The target is the YjeF N-terminal domain of the bifunctional NAD(P)H-hydrate repair enzyme from Leishmania major.

Target sequence: LRDAEPAAAASENIDLSGLMERAGRAAYDVFANLYTSQKHWLILVGSGNNGGDGYVIARHAREAGKIVTVLRMPHSKPLPTEAASAQHAWKAVGGTESTMSPGAPLQLPADVDLIVDGLLGTGICGPPREQYADVIRHINGLPVPRVAIDIPSGLNAETGEAAGACVKADHTATFICLKPGLLTGQAKDYVGQLHYRSLGLEDWMTA

Starting minibinder: GKKEELIRRARRFERRYGRFPRRARALRELREFLENNSDEELRRIYPELLRAAQRVVIAFLENPDDPEGEYEIRDLYSDIYDAYR

Predicted structure:
């Protein structure tokens, strides 16, 4: 399943940045239609393509007039190409971001009314690393709705097991391939209501 | 056995959602897949079985108008996932 997205994109002659734009737009539309009253979105971005989707969502939310706070996890390697392009596009519309400091308490604006989980995605194995786990536990304790991009961070995409901290999402927007981990194991403790979008690749999925 | 239970559940959903053509078709295909194969065959072609179950879930997610039904269909998927893995 993890290898399906590049093959699907190639079969439709779509580059990976185009696919990320489709995913982020679809996720933004799902979340905005569910949370019409929320005005200040916190978007948590990790170092992979799930964070890239988060930047696409951030740009659409800002262009729609929302107040958007982007909080980025520190990383030592460059972002993947597509995620870096999404970050650049976010900054080009005047978007700013803060980077998490190791060991510092998480401090969030008091008026955040929606949390978007772009921390980890489908590529993780095992429990999240300590800094990610701390953020996840913190936001799980907040009285603010949480929505997950693709899969709640910390949930195994193949088994639905949460080996450590895992985001408790009220809604999850997922794309292209419906990962087994969203449907089995511990998934119903974390996924909330599931929203599926094929992103125009339904013919590839049925082959 | 377990296969017969899964078949009965799929048939029950097929009847309940008969007015939804895509849901009913996906459920019928899953039921027939289960009916037409032995347990040994289902384990051997497990990826194909799981894809049939996945298509049922997708048919429900296309029109998110029945959250309770959606959870029941997700439970059916999970039970199939476990039964033949």
């Amino acid at each position: 399943l993890r290898d399906a997205e590049p093959a699907a994109a190639a079969s439709e002659n779509i580059d990976l940045s185009g696919l990320m734009e489709r995913a982020g737009r679809a996720a933004y539309d799902v979340f905005a239609n569910l949370y019409t009253s929320q005005k200040h979105w916190l978007i948590l971005v990790g170092s992979g393509n799930n964070g890239g989707d988060g930047y696409v969502i951030a740009r659409h939310a800002r262009e729609a007039g929302k107040i958007v706070t982007v909080l980025r996890m520190p990383h030592s390697k460059p972002l993947p190409t597509e995620a870096a392009s999404a970050q650049h596009a976010w900054k080009a519309v005047g978007g700013t971001e803060s980077t998490m400091s190791p060991g510092a308490p998480l401090q969030l604006p008091a008026d955040v009314d929606l949390i978007v989980d772009g921390l980890l995605g489908t590529g993780i194995c095992g429990p999240p690393r300590e800094q990610y786990a701390d953020v996840i536990r913190h936001i799980n304790g907040l009285p603010v709705p949480r929505v997950a991009i693709d899969i709640p961070s910390g949930l195994n995409a193949e088994t639905g097991e949460a080996a450590g901290a895992c985001v408790k999402a009220d809604h999850t927007a997922t794309f292209i391939c419906l990962k087994p981990g969203l449907l089995t194991g511990q998934a119903k403790d974390y996924v909330g209501q599931l929203h599926y979008r094929s992103l125009g690749l339904e013919d590839w999925m049925t082959a | 056995g377990k296969k017969e239970e899964l078949i009965r559940r799929a048939r029950r959903f097929e009847r309940r959602y008969g007015r939804f053509p895509r849901r009913a078709r996906a459920l019928r295909e899953l039921r027939e897949f289960l009916e037409n194969n032995s347990d040994e065959e289902l384990r051997r072609i497990y990826p194909e079985l799981l894809r049939a179950a996945q298509r049922v879930v997708i048919a429900f997610l296309e029109n998110p108008d029945d959250p309770e039904g959606e959870y029941e269909i997700r439970d059916l998927y999970s039970d199939i996932y476990d039964a033949y893995r």

Every structure and change in binding described here was predicted by computer, not measured.

## Mutant 1: Y81H

The first edit, Y81H, lay in the binder's fourth helix, where Tyr81 hydrogen-bonded to the backbone of target Glu158 and rested against Pro180 and Thr184. Predicted binding was diminished, so the starting sequence remained the working design.

His81 kept the Glu158 and Thr184 contacts but missed Pro180, and binder Ser78 lost its hydrogen bond to Thr184. The smaller ring probably covered this patch less well.

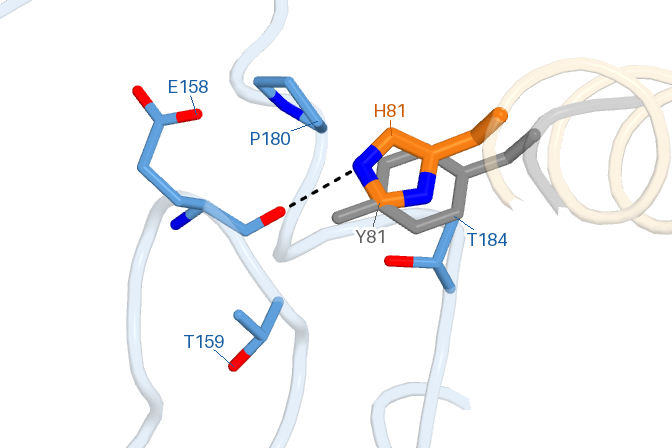
Y81H, with the old side chain in gray, the new one in orange, and target Glu158, Pro180 and Thr184 in blue. Throughout, dashed lines are the polar contacts of just the one model drawn; the text goes by what most predictions agree on, which may be fewer bonds.

## Mutant 2: R55K+E70Q+Y81K

Alongside Tyr81, this mutant changed Arg55 in helix 3, which had no lasting target contact, and Glu70 in helix 4, which grazed target Leu194. It was predicted to underperform the working design and was dropped.

Gln70 gained a hydrogen bond to the Leu194 backbone, but Lys81 touched only target Thr184, and binder Tyr77 left Pro180. Losing the aromatic ring at 81 may have outweighed any gain at 70.

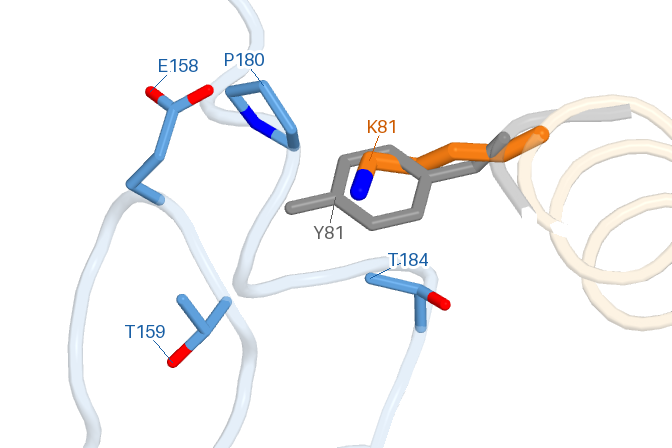
Y81K beside target Glu158, Pro180 and Thr184.

## Mutant 3: E70Q

This time only Glu70, with its faint contact to target Leu194, changed. Following E70Q, the binder was expected to bind more tightly, and it became the working design.

Gln70 settled against Leu194 and hydrogen-bonded to its backbone, while binder Tyr71 gained a bond to the backbone of target Gln193. Unlike glutamate, glutamine can donate a hydrogen bond to a backbone carbonyl, which likely suited this target strand.

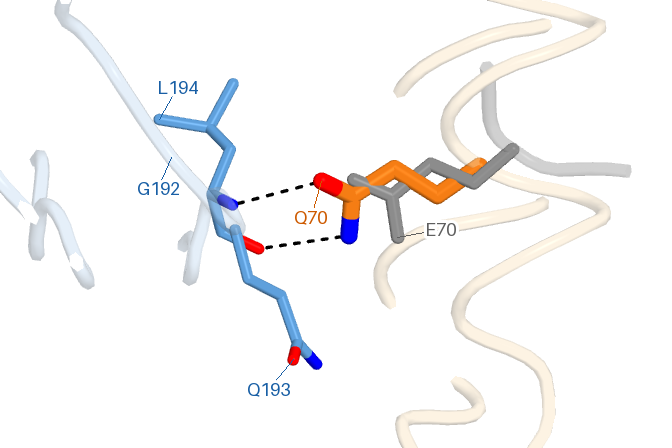
E70Q with target Gly192, Gln193 and Leu194.

## Mutant 4: Q70M+S78Q+D82N

In helix 4, Gln70 held target Leu194, Ser78 hydrogen-bonded to target Thr184, and Asp82 brushed that same threonine. With the working design as the baseline, editing all three sharply lowered predicted affinity.

Met70 made no stable contact, Gln78 touched Thr184 without the hydrogen bond, and Asn82 stayed marginal. Binder Tyr71 and Arg74 also lost their bonds to the backbone of target Gln193 and Gly192. A broken hydrogen-bond network is a plausible cause, though no single edit can be blamed.

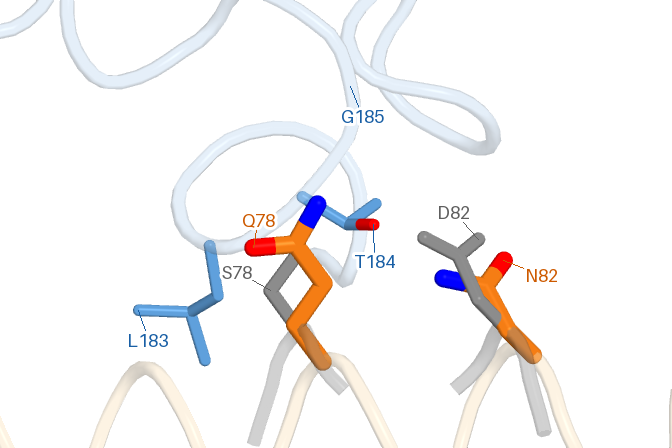
S78Q+D82N near target Leu183, Thr184 and Gly185.

## Mutant 5: Y77I

Binder Tyr77, in helix 4, lay against target Leu183. With isoleucine there, the modelled interaction suffered, and tyrosine stayed.

Ile77 still reached Leu183, and new contacts appeared elsewhere, including a salt bridge from binder Asp75 to target Lys188. However, binder Gln54 and Leu61 lost their packing against target Leu178, as did Arg74 against Leu183. The shorter, branched side chain may have shifted how the helices sat on these leucines.

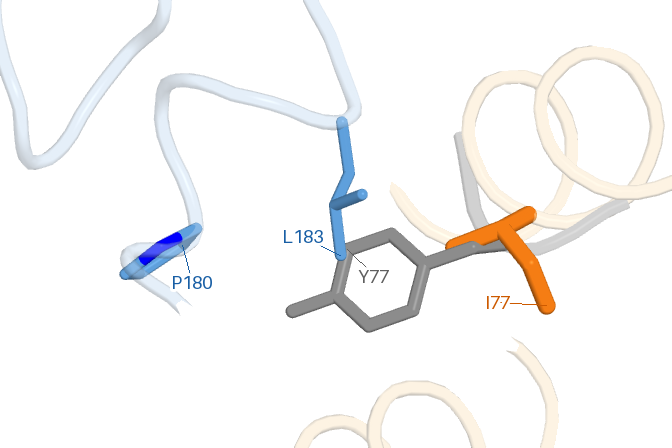
Y77I next to target Pro180 and Leu183.

## Mutant 6: Y81H

Y81H was examined again, now with Gln70 present and Tyr81 still touching target Glu158, Pro180 and Thr184. Computed binding was weakened, and the edit was set aside.

His81 retained only Thr184. As before, leaving Pro180 less covered was a likely cost.

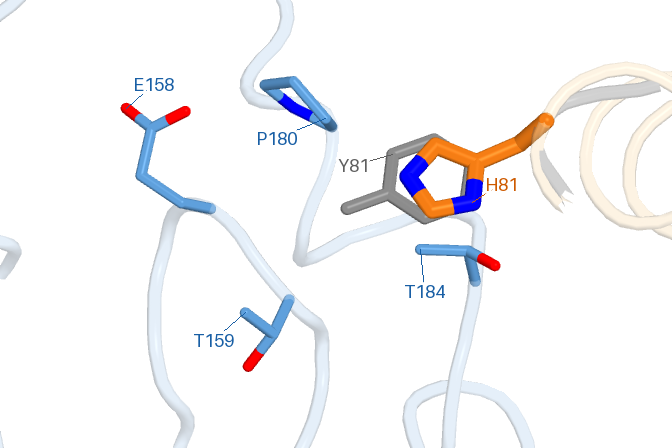
Y81H with target Glu158, Thr159, Pro180 and Thr184.

## Mutant 7: R23L+Q54M+Y81H

Arg23, in helix 2, had no regular partner on the target. Gln54, in helix 3, touched target Leu178 and bonded to its backbone, while Tyr81 spanned Glu158, Pro180 and Thr184. The binder bearing all three edits outperformed the working design in the predictions and replaced it.

Met54 traded the hydrogen bond for nonpolar contact with target Leu178, Pro180 and Leu183. His81 hydrogen-bonded to Thr184, and Leu23 stayed out of the interface. Flexible methionine may have suited this greasy patch and covered the proline that histidine vacated, although Q54M was never tested alone.

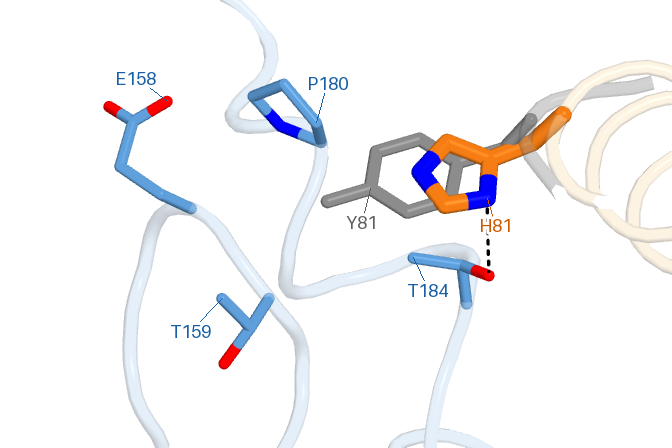
The Y81H edit of this mutant, near target Glu158, Pro180 and Thr184.

## Mutant 8: R74M

Binder Arg74, in helix 4, hydrogen-bonded to the backbone of target Gly192. Following R74M, the binder was expected to bind about as tightly as the working design, which kept its arginine.

Met74 leaned on target Leu183 and Lys188, and binder Gln70 picked up a bond to Gly192, but His81 lost target Thr184. These gains and losses may have cancelled.

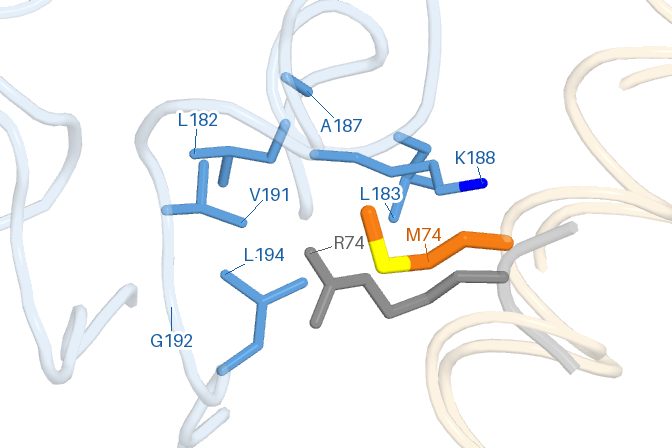
R74M among target Leu183, Lys188, Gly192 and Leu194.

## Mutant 9: V57M

Val57, in helix 3, touched target Leu178 and Leu183. V57M left predicted affinity near baseline and was not adopted.

Met57 contacted only Leu183. The position seemed to tolerate a longer hydrophobic side chain without profiting from it.

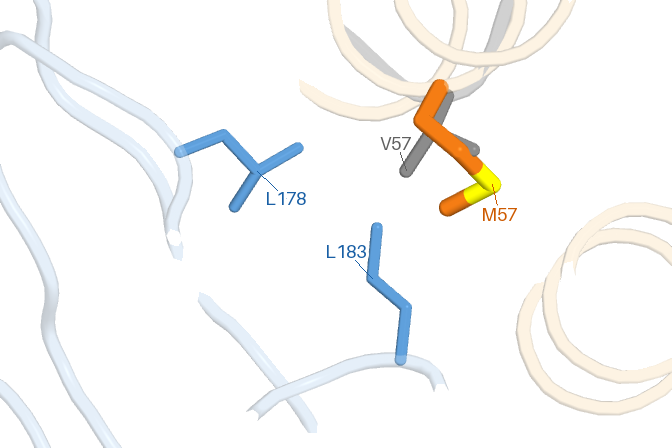
V57M with target Leu178 and Leu183.

## Mutant 10: R12E+N37H+P67I+Y71F

Binder Arg12, in helix 1, and Asn37, in a loop, made no persistent contacts. In helix 4, Pro67 met target Gln193 and Tyr71 met Gly192. The modelled interaction was essentially unaffected by the four edits, and the working design stood.

Phe71 kept the Gly192 contact, suggesting the hydroxyl was dispensable, while Ile67 had no steady partner. Binder Asp65 gained a hydrogen bond to target His195 and a salt bridge to Arg197, with no evident net benefit.

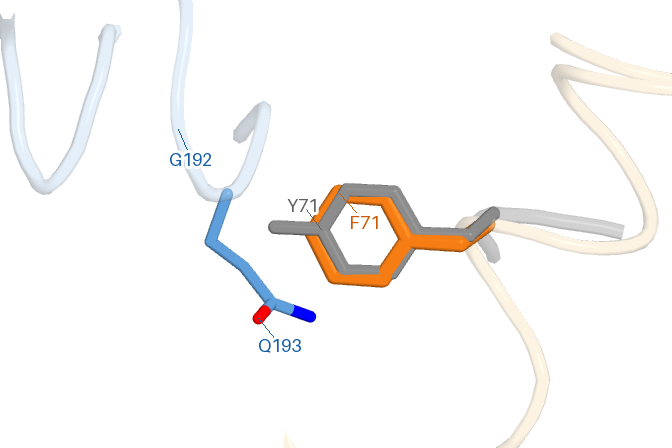
Y71F beside target Gly192 and Gln193.

## Mutant 11: R12E+P64A+P67I+Y71F

The edits at Arg12, Pro67 and Tyr71 returned, joined by one at Pro64, a binder loop residue with no stable target contact. This mutant was predicted to slightly outperform the working design, and all four edits were carried forward.

Ile67 and Phe71 touched target Gln193 and Gly192, just as their predecessors had, and neither Glu12 nor Ala64 engaged the target. The contacts do not explain the small gain.

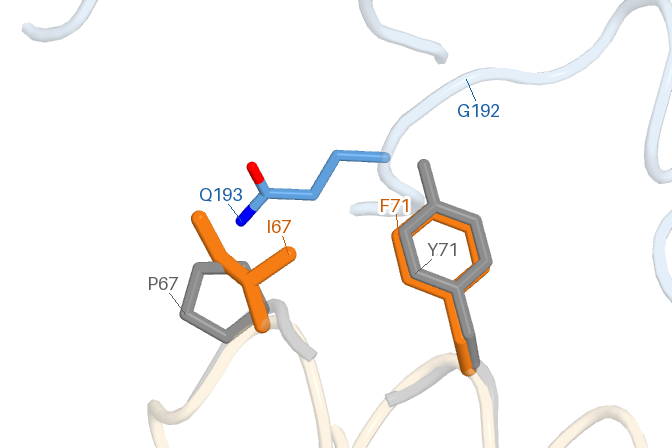
P67I+Y71F with target Gly192 and Gln193.

## Mutant 12: M54F+V57N+L61F+Q70V

In helix 3, Met54 and Val57 covered the patch around target Leu178 and Leu183, and Leu61 lay against Leu194 and Tyr196. Binder Gln70 bonded to the Leu194 backbone. After these four edits, the binder was expected to bind far less tightly and was discarded.

It could not be placed reliably on the target, so its contacts are unknown. Bulky rings, a polar asparagine in a hydrophobic patch and a valine unable to make glutamine's bond could each have contributed.

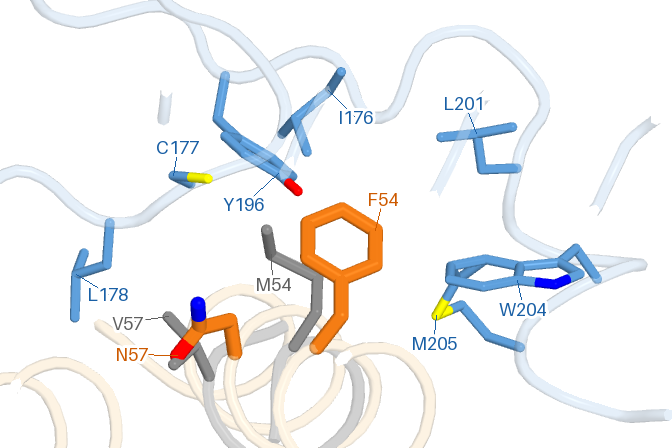
M54F+V57N, with the old binder laid onto the new pose, near target Leu178, Tyr196, Leu201 and Trp204.

## Mutant 13: L61W+Q70H+H81T

Binder Leu61 sat against target Leu194 and Tyr196, while Gln70 and His81 hydrogen-bonded to Leu194 and Thr184, respectively. Relative to the working design, replacing all three greatly lowered computed affinity, and none of the edits was kept.

Again, no trustworthy binding arrangement emerged. Tryptophan may have been too large for position 61, but the other edits also put hydrogen bonds at risk.

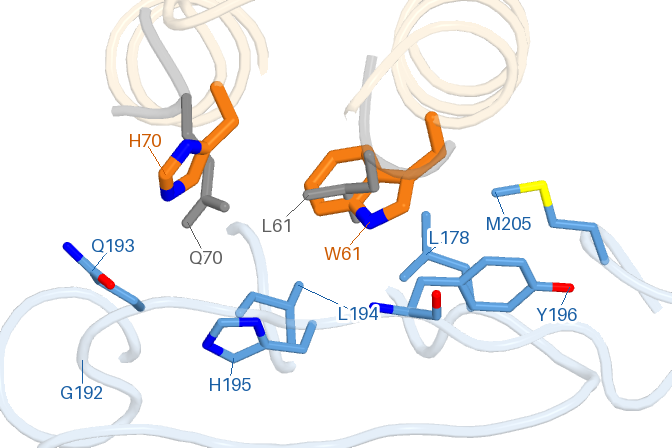
L61W+Q70H with target Leu178, Gln193, Leu194 and Tyr196.

## Mutant 14: I67P

This edit restored proline at binder position 67, where isoleucine rested on target Gln193. The predicted interaction was about the same, so Ile67 stayed.

Pro67 only skimmed Gln193, but binder Gln70 gained a hydrogen bond to that residue, perhaps compensating. Isoleucine alone therefore seems unlikely to explain mutant 11's gain.

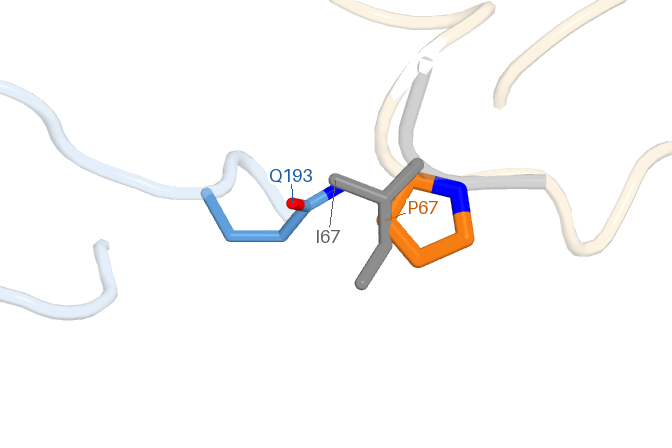
I67P next to target Gln193.

## Mutant 15: G18S+M54V+V57M+F71Y

Here the edits fell on binder Gly18, a loop residue outside the interface, Met54 and Val57 on the target's Leu178 patch, and Phe71 against target Gly192. Predicted binding was diminished, and the working design was unchanged.

Val54 reached only Leu178, giving up Pro180 and Leu183. Met57 touched both leucines, Tyr71 bonded to the Gly192 backbone, and Ser18 found no partner. Since V57M alone had been neutral, the shortened side chain at 54 is the likeliest cause, though it was not isolated.

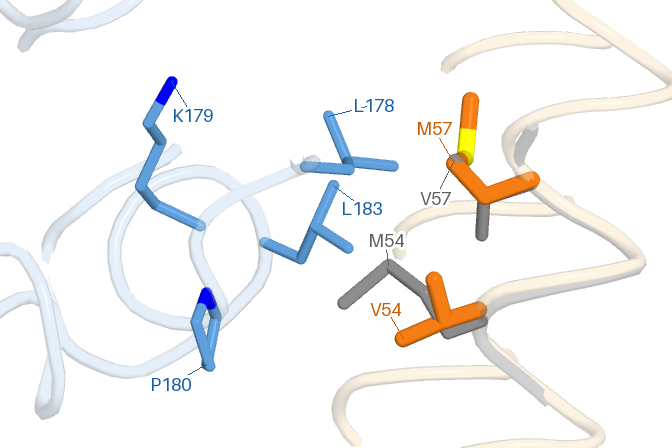
M54V+V57M near target Leu178, Pro180 and Leu183.

## Mutant 16: Q70S+H81L+D82N

Binder Gln70 and His81 hydrogen-bonded to target Leu194 and Thr184, and Asp82 lightly touched the latter. With all three replaced, the modelled interaction suffered badly, and the mutant was dropped.

Ser70 and Asn82 held no lasting contacts, and Leu81 scarcely reached Thr184. Binder Met54 also lost target Pro180, and Phe71 lost Gly192. Serine was probably too short for glutamine's bond, and leucine's side chain cannot form one, so helix 4 may have loosened at both ends.

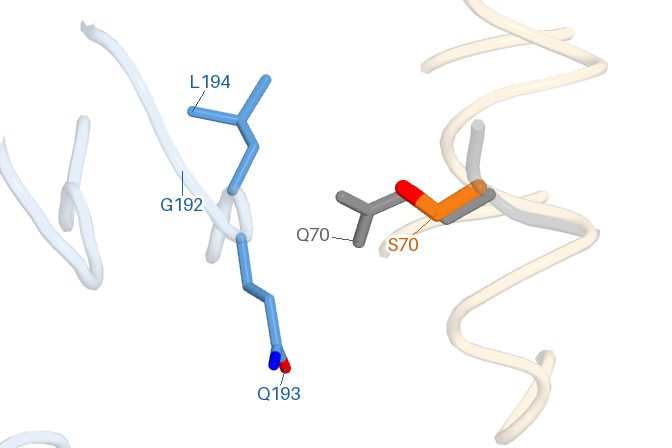
Q70S with target Gly192, Gln193 and Leu194.

## What this target wants

The best design was mutant 11, predicted to bind far better than the start. Altogether it carried R12E+R23L+Q54M+P64A+P67I+E70Q+Y71F+Y81H.

Final sequence: GKKEELIRRAREFERRYGRFPRLARALRELREFLENNSDEELRRIYPELLRAAMRVVIAFLENADDIEGQFEIRDLYSDIHDAYR

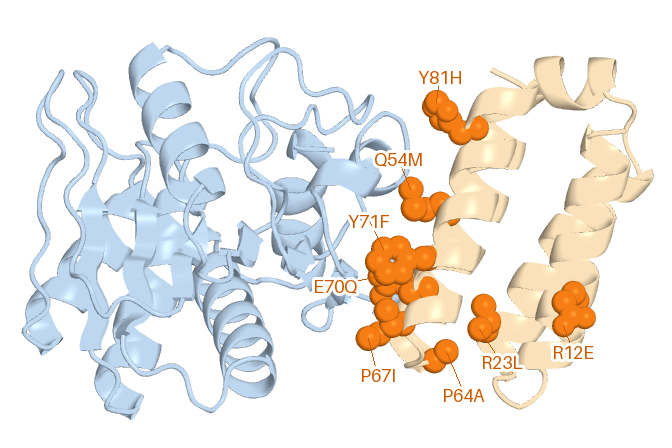
The final complex, with the target in pale blue, the binder in pale orange, and side chains that differ from the start as orange spheres.

The predictions favor a hydrophobic face on helix 3. That means a long, flexible methionine at 54 across target Leu178, Pro180 and Leu183, valine or methionine at 57, and Ile58 and Leu61 against target Tyr196.

On helix 4, they favor glutamine at 70, bonded to the backbone of target Leu194. E70Q was the only edit to help on its own, and every large predicted loss involved replacing that glutamine, always alongside other edits. Tyrosine is preferred to isoleucine at 77, against target Leu183. Position 81 suits tyrosine, or histidine bonded to target Thr184 when Met54 covers Pro180. There is more freedom at 67 (proline or isoleucine), 71 (tyrosine or phenylalanine) and 74 (arginine or methionine).

The predictions argue against uncovering target Pro180, giving up the hydrogen bonds to Leu194 and Thr184 together, or putting several bulky or polar residues into the binder's hydrophobic face at once.